Biochemist: The target is a bacterial bacilliredoxin of the BrxA/BrxB family.

Target sequence: MFNILSRPPMYDQDAVQPMRDELIAVGFKELLTPEQVDDAINVKDDKTVLVMINSVCGCAAGSARPGVSLALQNDIIPDKLYTGFAGQERDAVDRIRQYINGFPPSSPSVALFKNGELLYFMRRMDIEGFTAEQIANTLVQVFKKYCNAKGPSITPEQFAQVQYAKQCGSKIPLFKG

Starting minibinder: DEEETNRQTFAYNVPYFTEADKRRFAELVRRYRELKAAGGPAMEELIQVFIAFNELLRRARAR

Co-folded model of the target and the binder:
Amino acid sequence: MFNILSRPPMYDQDAVQPMRDELIAVGFKELLTPEQVDDAINVKDDKTVLVMINSVCGCAAGSARPGVSLALQNDIIPDKLYTGFAGQERDAVDRIRQYINGFPPSSPSVALFKNGELLYFMRRMDIEGFTAEQIANTLVQVFKKYCNAKGPSITPEQFAQVQYAKQCGSKIPLFKG
Amino acid sequence: DEEETNRQTFAYNVPYFTEADKRRFAELVRRYRELKAAGGPAMEELIQVFIAFNELLRRARAR
Repeated sequence: MFNILSRPPMYDQDAVQPMRDELIAVGFKELLTPEQVDDAINVKDDKTVLVMINSVCGCAAGSARPGVSLALQNDIIPDKLYTGFAGQERDAVDRIRQYINGFPPSSPSVALFKNGELLYFMRRMDIEGFTAEQIANTLVQVFKKYCNAKGPSITPEQFAQVQYAKQCGSKIPLFKG
Repeated sequence: DEEETNRQTFAYNVPYFTEADKRRFAELVRRYRELKAAGGPAMEELIQVFIAFNELLRRARAR
């Protein structure tokens, strides 16, 4: 059965690629389909799963992506790192949000799971108005509480080379099909 | 209704709080707002409020 009914992305794929690359560079794998989301989150193996809902918005560029990336250089981090891009892979992100039970849709945002259950959720309102360093400090405390995997997610040399996407919001071209 | 606004903002779709949960929730929301307004010097306490808030919601959902 072909999945030819997927909703198109809102934004030009080339225009958002640097925002994806920024997270991939620090160890995230992208969740592109609802099936990939289920495979990532609905797992009963006592391992922690971090899911970032990526976004074109300014607080993603200025705070959430650099903050989460910095937090992953801690010595204690989640076992598995995933991301879904709000507005791009819309069916996958809708599925992620079904696991984020008890909260309205929020992007950017960061969720921590274990055994298919939500342990912690950092909403857009918990990101907006904070610096990347403050976001990282919050996440490091969350990781120390719930996680056991050894960081950093990449080497210090690799982290020094990470390229941060600066464009955001209305400057991002819409998808032309 | 401030209590309902707070639930919509902070605890959407939690089917039931006990009276103790309601008091704890209201306390955490007030503290969150105070600490956020205070900015960077209050950040360590604000982080503990974030964690406590998430724990309250998780326990309420598990019932």

Structural biologist: The structures and binding effects are all computed, not measured, and may be mistaken.

Biochemist: What happens in the first round, with N13S and N54Y in the binder?

Structural biologist: Predicted affinity falls steeply. In the starting design, Asn13 on helix 1 only grazes target Gly102, while Asn54 on helix 3 rests against target Tyr120 and hydrogen-bonds to the backbone of Phe121. Tyrosine may be too large to take that role, but the variant has no reliable pose to show it.

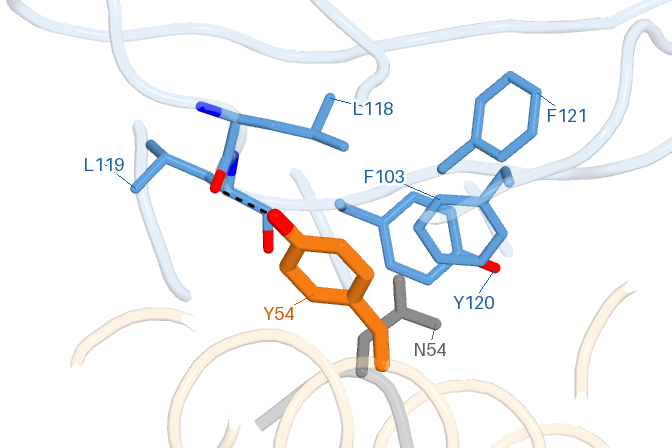
N54Y, with the old side chain in gray, the new one in orange and target residues, including Tyr120 and Phe121, in blue. In every panel, a dashed line is a polar contact in that particular model; the text goes by what most predictions agree on, which may be fewer bonds.

Biochemist: What about L57K with R61Y, both on helix 3?

Structural biologist: There is a large fall in predicted affinity, and the binder's placement becomes uncertain. Leu57 normally lies against target Phe103, and Arg61 hydrogen-bonds to the backbone of target Asn101. Putting a charge into that hydrophobic contact could be costly, as could losing arginine's hydrogen-bond donors.

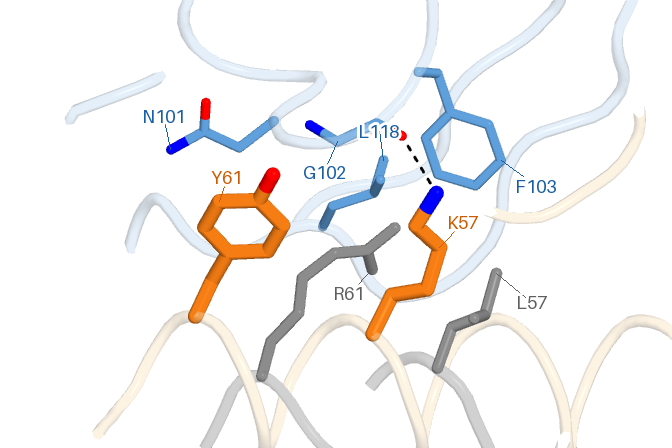
R61Y and L57K beside target Asn101, Gly102, Phe103 and Leu118.

Biochemist: And F10D with R61S?

Structural biologist: Predicted affinity falls far, leaving no trustworthy pose. Aspartate removes the helix 1 ring that covers target Arg123 and Met125, and serine is probably too short to reach target Asn101. Either could be responsible.

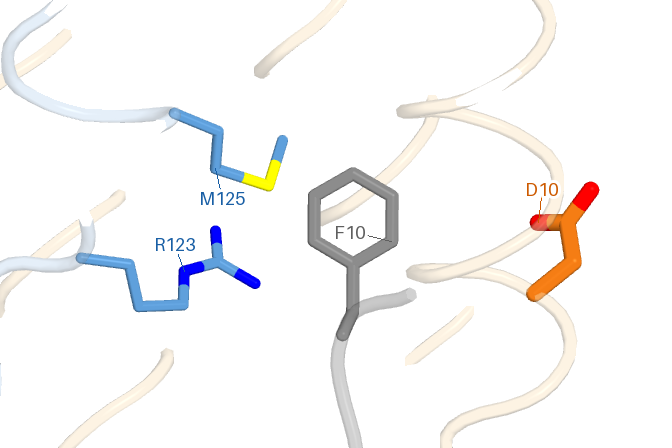
F10D near target Arg123 and Met125, with the variant laid onto the earlier pose.

Biochemist: What does R58Q do alone?

Structural biologist: It makes predicted affinity fall sharply. Arg58, on helix 3, leans on target Leu119. Glutamine is shorter and neutral, so reach or charge may matter, though that contact hardly explains losing a well-defined pose.

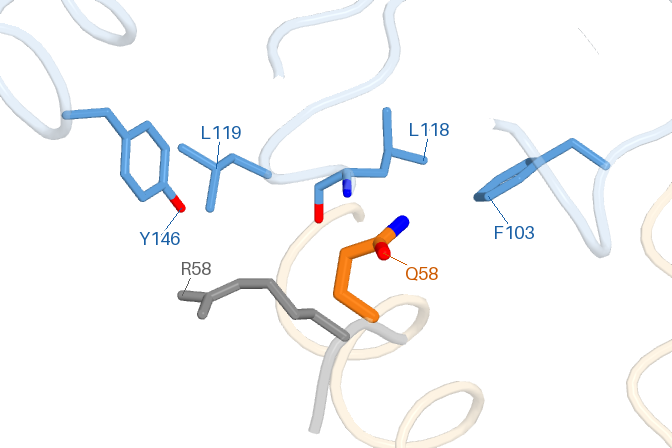
R58Q with target Phe103, Leu118, Leu119 and Tyr146.

Biochemist: How do F10M and R61L fare?

Structural biologist: Predicted affinity again falls heavily, and no clear binding mode emerges. Methionine keeps position 10 hydrophobic but lacks the flat ring, while leucine's side chain cannot hydrogen-bond to the target backbone. Their effects can't be separated.

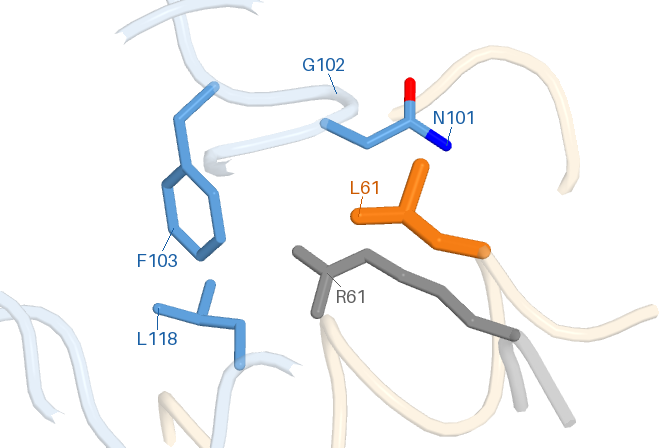
R61L near target Asn101, Gly102, Phe103 and Leu118.

Biochemist: And Y12H with N13D, on helix 1?

Structural biologist: The pair brings a steep fall in predicted affinity, without a dependable pose. Tyr12 sits against target Phe103 and Pro104, and its backbone hydrogen-bonds to that of Gly102. A smaller ring and a neighboring negative charge may suit this uncharged stretch of loop poorly. The starting design is still the parent sequence.

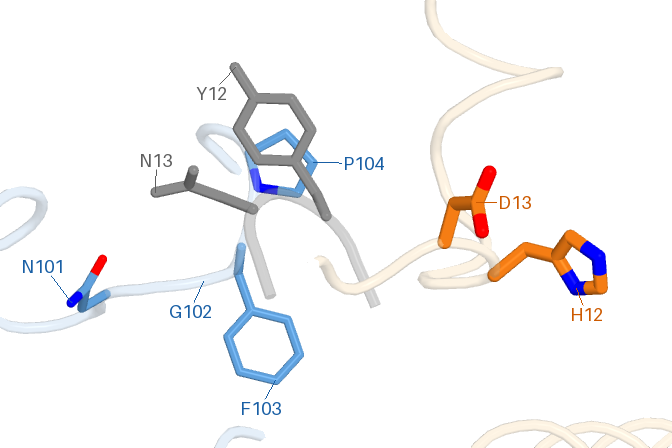
Y12H and N13D by target Asn101 to Pro104, with the variant laid onto the earlier pose.

Biochemist: What comes of N13L with Y32H?

Structural biologist: Predicted affinity rises greatly, and both mutations enter the parent sequence. Leu13 settles against target Gly102, which asparagine only brushes. On helix 2, His32 gives up tyrosine's packing and hydrogen bond with target Met125, and just skims Met125 and Asp126.

Helix 1 also changes its contacts. Binder Glu2 and Thr5 now meet target Met125, and Asn6 hydrogen-bonds to target Arg123. Meanwhile binder Phe10 leaves Met125, and Tyr12 loses its bond to Gly102 and its contact with Pro104. Leucine may cover the glycine better, but neither mutation can take the credit alone.

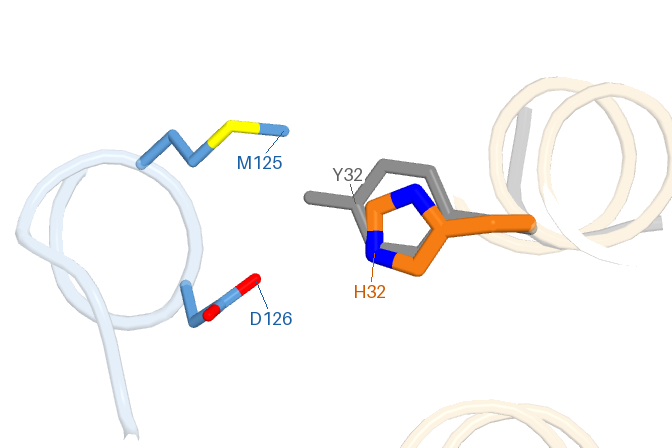
Y32H beside target Met125 and Asp126.

Biochemist: How about T9S and I47L on that parent sequence?

Structural biologist: Predicted affinity falls a long way, and the pose becomes unreliable. Thr9, on helix 1, touches target Gly102 and hydrogen-bonds to its backbone. Ile47, on helix 3, fits against Asn137, Thr138 and Gln141 of a target helix. Both mutations remove a branch near the backbone, so precise shape may matter at either site.

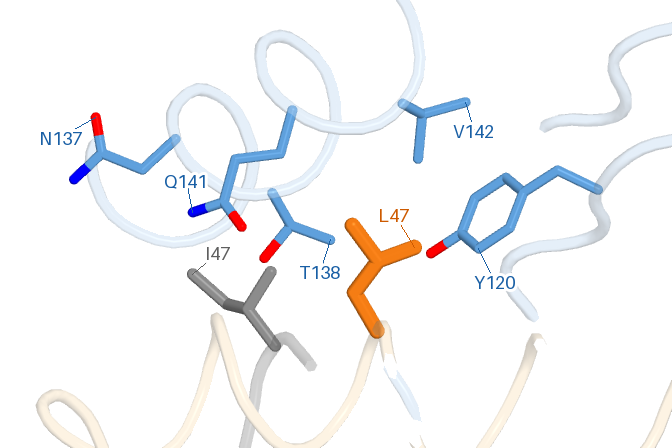
I47L among target Tyr120, Asn137, Thr138, Gln141 and Val142.

Biochemist: What does Y12R do?

Structural biologist: Predicted affinity rises, so Arg12 joins the parent sequence. Tyrosine at this stage contacts target Asn101 and Gly102, whereas arginine lies along Gly102, Phe103 and Pro104. Its long, flexible chain seems to follow the loop better, even though binder Thr9 loses its hydrogen bond to Gly102.

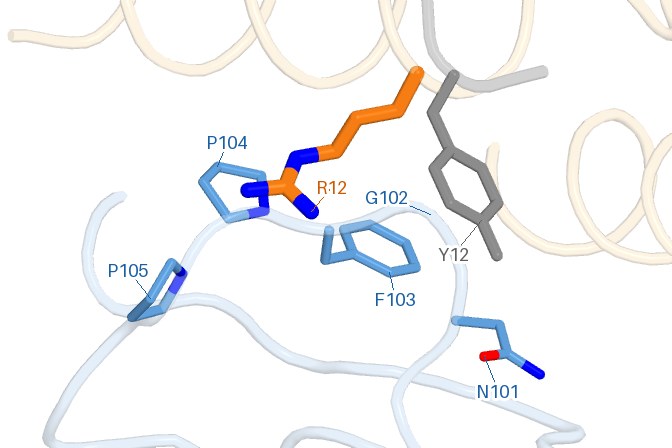
Y12R alongside target Asn101 to Pro105.

Biochemist: And I47F with F53V, on helix 3?

Structural biologist: Here predicted affinity falls sharply, with no credible pose. Phenylalanine may crowd the target helix where Ile47 fits, and valine removes the Phe53 ring that rests against target Arg123.

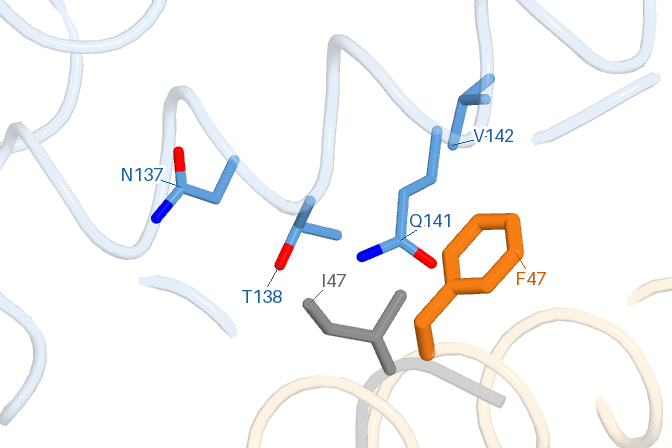
I47F facing target Asn137, Thr138, Gln141 and Val142.

Biochemist: What about R61N by itself?

Structural biologist: The result is a large fall in predicted affinity. In the parent sequence, Arg61 touches target Asn101 and Leu118 and hydrogen-bonds to both backbones. Asparagine bonds to Asn101 and Gly102 but no longer reaches Leu118. Elsewhere, binder Glu55 trades packing for a salt bridge with target Lys145. I infer that arginine's value lies in spanning the target's loop and strand.

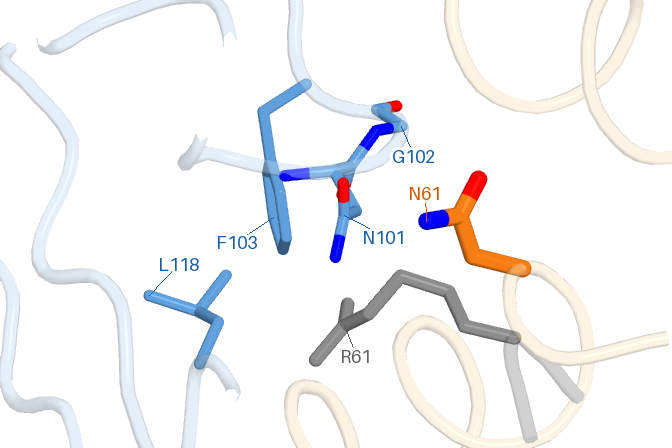
R61N with target Asn101, Gly102, Phe103 and Leu118.

Biochemist: How does the round with E2L and R12F go?

Structural biologist: Predicted affinity falls far below that of the parent sequence. Leu2 touches target Met125 just as glutamate does, but Phe12 keeps only target Gly102, releasing Phe103 and Pro104. Among other shifts, binder Lys36 loses its hydrogen bond to Met125. Reduced loop coverage is a plausible cause, though not an isolated one.

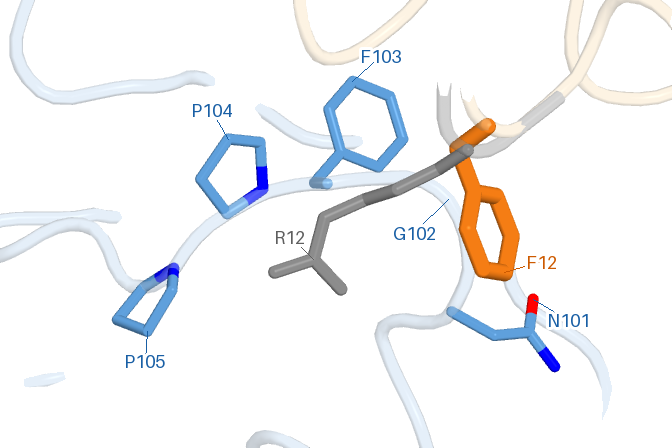
R12F beside target Asn101 to Pro105.

Biochemist: And E55R, on helix 3?

Structural biologist: Predicted affinity falls steeply, and the binder can't be placed reliably. Glu55 lies against target Lys145 and hydrogen-bonds to Tyr146. Reversing its charge probably repels the lysine and disrupts that bond.

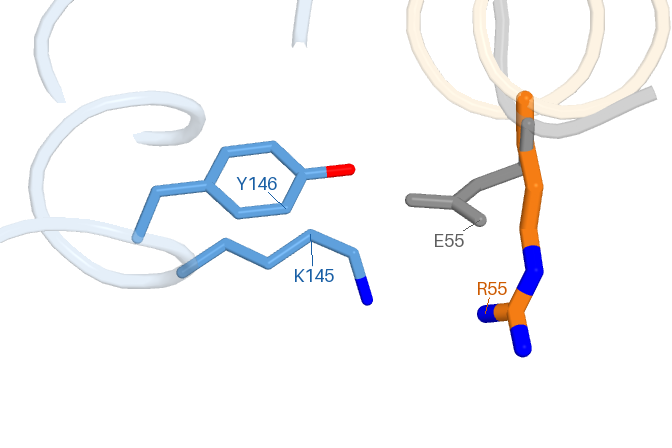
E55R next to target Lys145 and Tyr146.

Biochemist: What if R12F comes with R61Y?

Structural biologist: That also gives a large fall in predicted affinity. Phe12 again reaches only target Gly102, while Tyr61 touches target Asn101 without either of arginine's backbone bonds. Binder Asn6 and Lys36 lose their hydrogen bonds too. Gains elsewhere, including a bond from Arg58 to the backbone of target Leu119, apparently don't compensate.

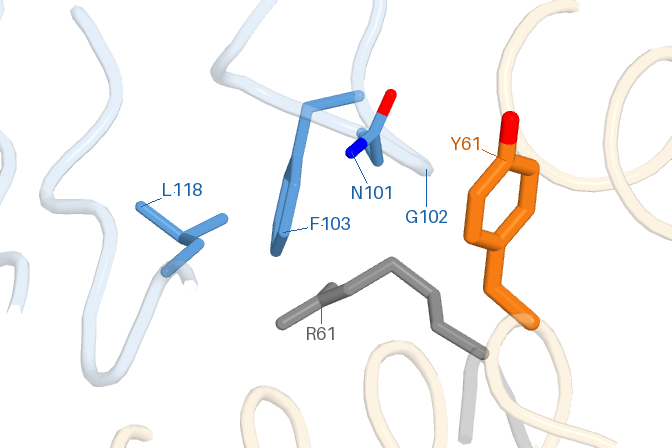
R61Y near target Asn101, Gly102, Phe103 and Leu118.

Biochemist: What follows from F50I and N54M, on helix 3?

Structural biologist: Predicted affinity falls heavily. Phe50 touches target Tyr120, Asp126 and Thr138, and isoleucine retains only Tyr120. Met54 lies against target Phe103, Tyr120 and Phe121 but lacks asparagine's hydrogen bond to the strand. Binder Gln48 also loses its bond to target Gln141. Extra hydrophobic contact may be a poor substitute for those polar links.

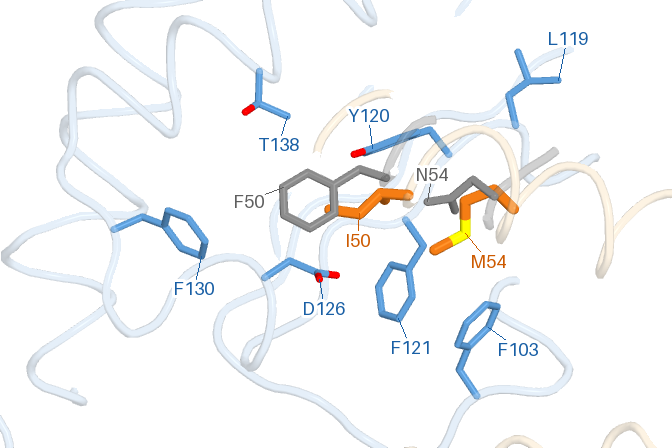
N54M and F50I with target Phe103, Tyr120, Phe121, Asp126 and Thr138.

Biochemist: And L13Y with R61Q?

Structural biologist: Predicted affinity falls sharply, and the binder shifts on the target. Tyr13 still meets target Gly102, but Gln61 merely grazes Asn101 and Gly102, and binder Arg12 comes away from Gly102 and Phe103. Losing Arg61's anchoring bonds or adding bulk at position 13 could drive the movement.

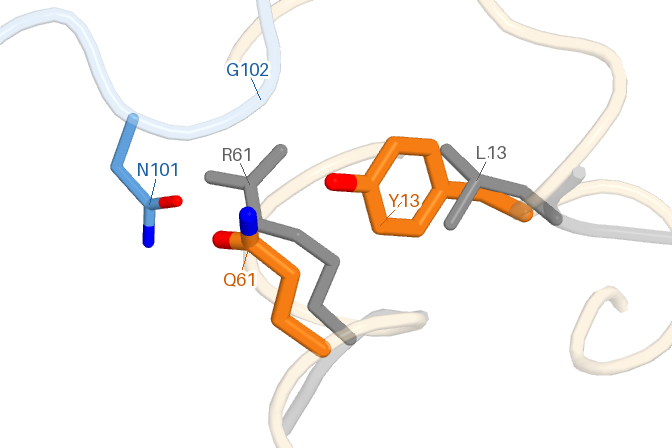
R61Q and L13Y by target Asn101 and Gly102, with the old binder laid onto the new pose.

Biochemist: What about T5Y with F50M?

Structural biologist: Predicted affinity rises, and both are kept. Where Thr5 touches only target Met125, Tyr5 extends from helix 1 across Pro104, Ser106, Arg123 and Met125 and hydrogen-bonds to the Pro104 backbone. Met50 keeps only target Asp126. Binder His32 now rests against Met125 and bonds to Asp126, while binder Gln8 leaves Pro104. Tyrosine's broad ring and hydroxyl offer a tempting explanation, but no variant separates the two mutations.

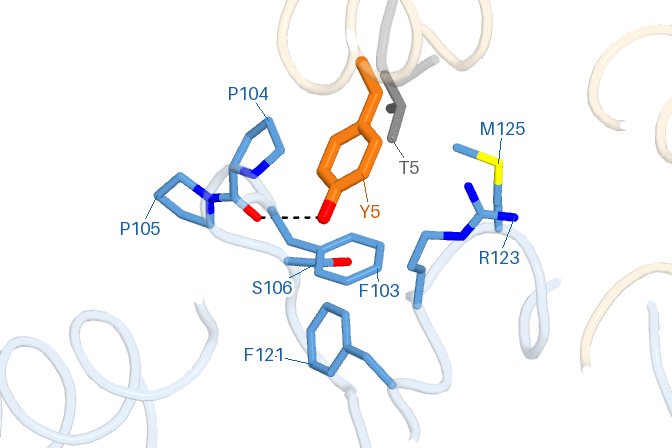
T5Y among target Pro104, Ser106, Arg123 and Met125.

Biochemist: Which design is best overall?

Structural biologist: That one, carrying T5Y, Y12R, N13L, Y32H and F50M. Its predicted affinity is far above the starting design's, and its interface is modelled with confidence.

Final sequence: DEEEYNRQTFARLVPYFTEADKRRFAELVRRHRELKAAGGPAMEELIQVMIAFNELLRRARAR

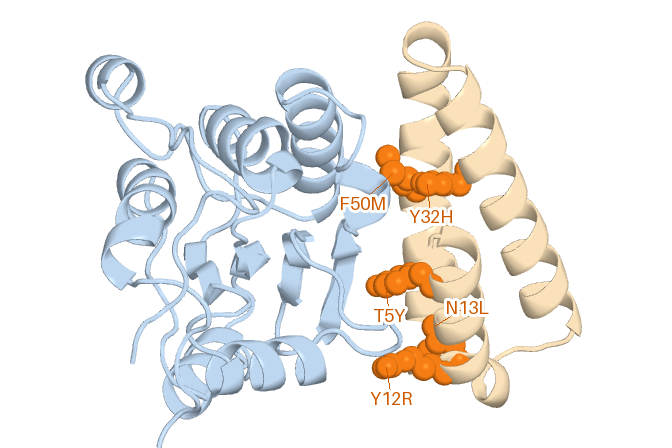
The final complex, with the target pale blue, the binder pale orange and side chains that differ from the start as orange spheres.

Biochemist: So what does this target want from a binder?

Structural biologist: The predictions favor covering the target loop from Gly102 to Ser106 with a hydrogen-bonding aromatic at binder position 5, a long arginine at 12 and leucine at 13. On helix 2, they favor His32 and Lys36 as polar partners for target Asp126 and the Met125 backbone.

On helix 3, they favor branched Ile47 against the target helix, hydrophobic Met50, Phe53 and Leu57, and acidic Glu55 by target Lys145. They also favor Asn54 and Arg61 bonding to target backbone, and Arg58, which ends up in a salt bridge with target Glu117.

The evidence is clearest at positions 12, 55, 58 and 61, where mutations appear alone. The predictions argue against reversing Glu55's charge or shortening Arg58 or Arg61 and, more tentatively, against phenylalanine at 12, reshaping Ile47 or trading Asn54's hydrogen bond for bulk.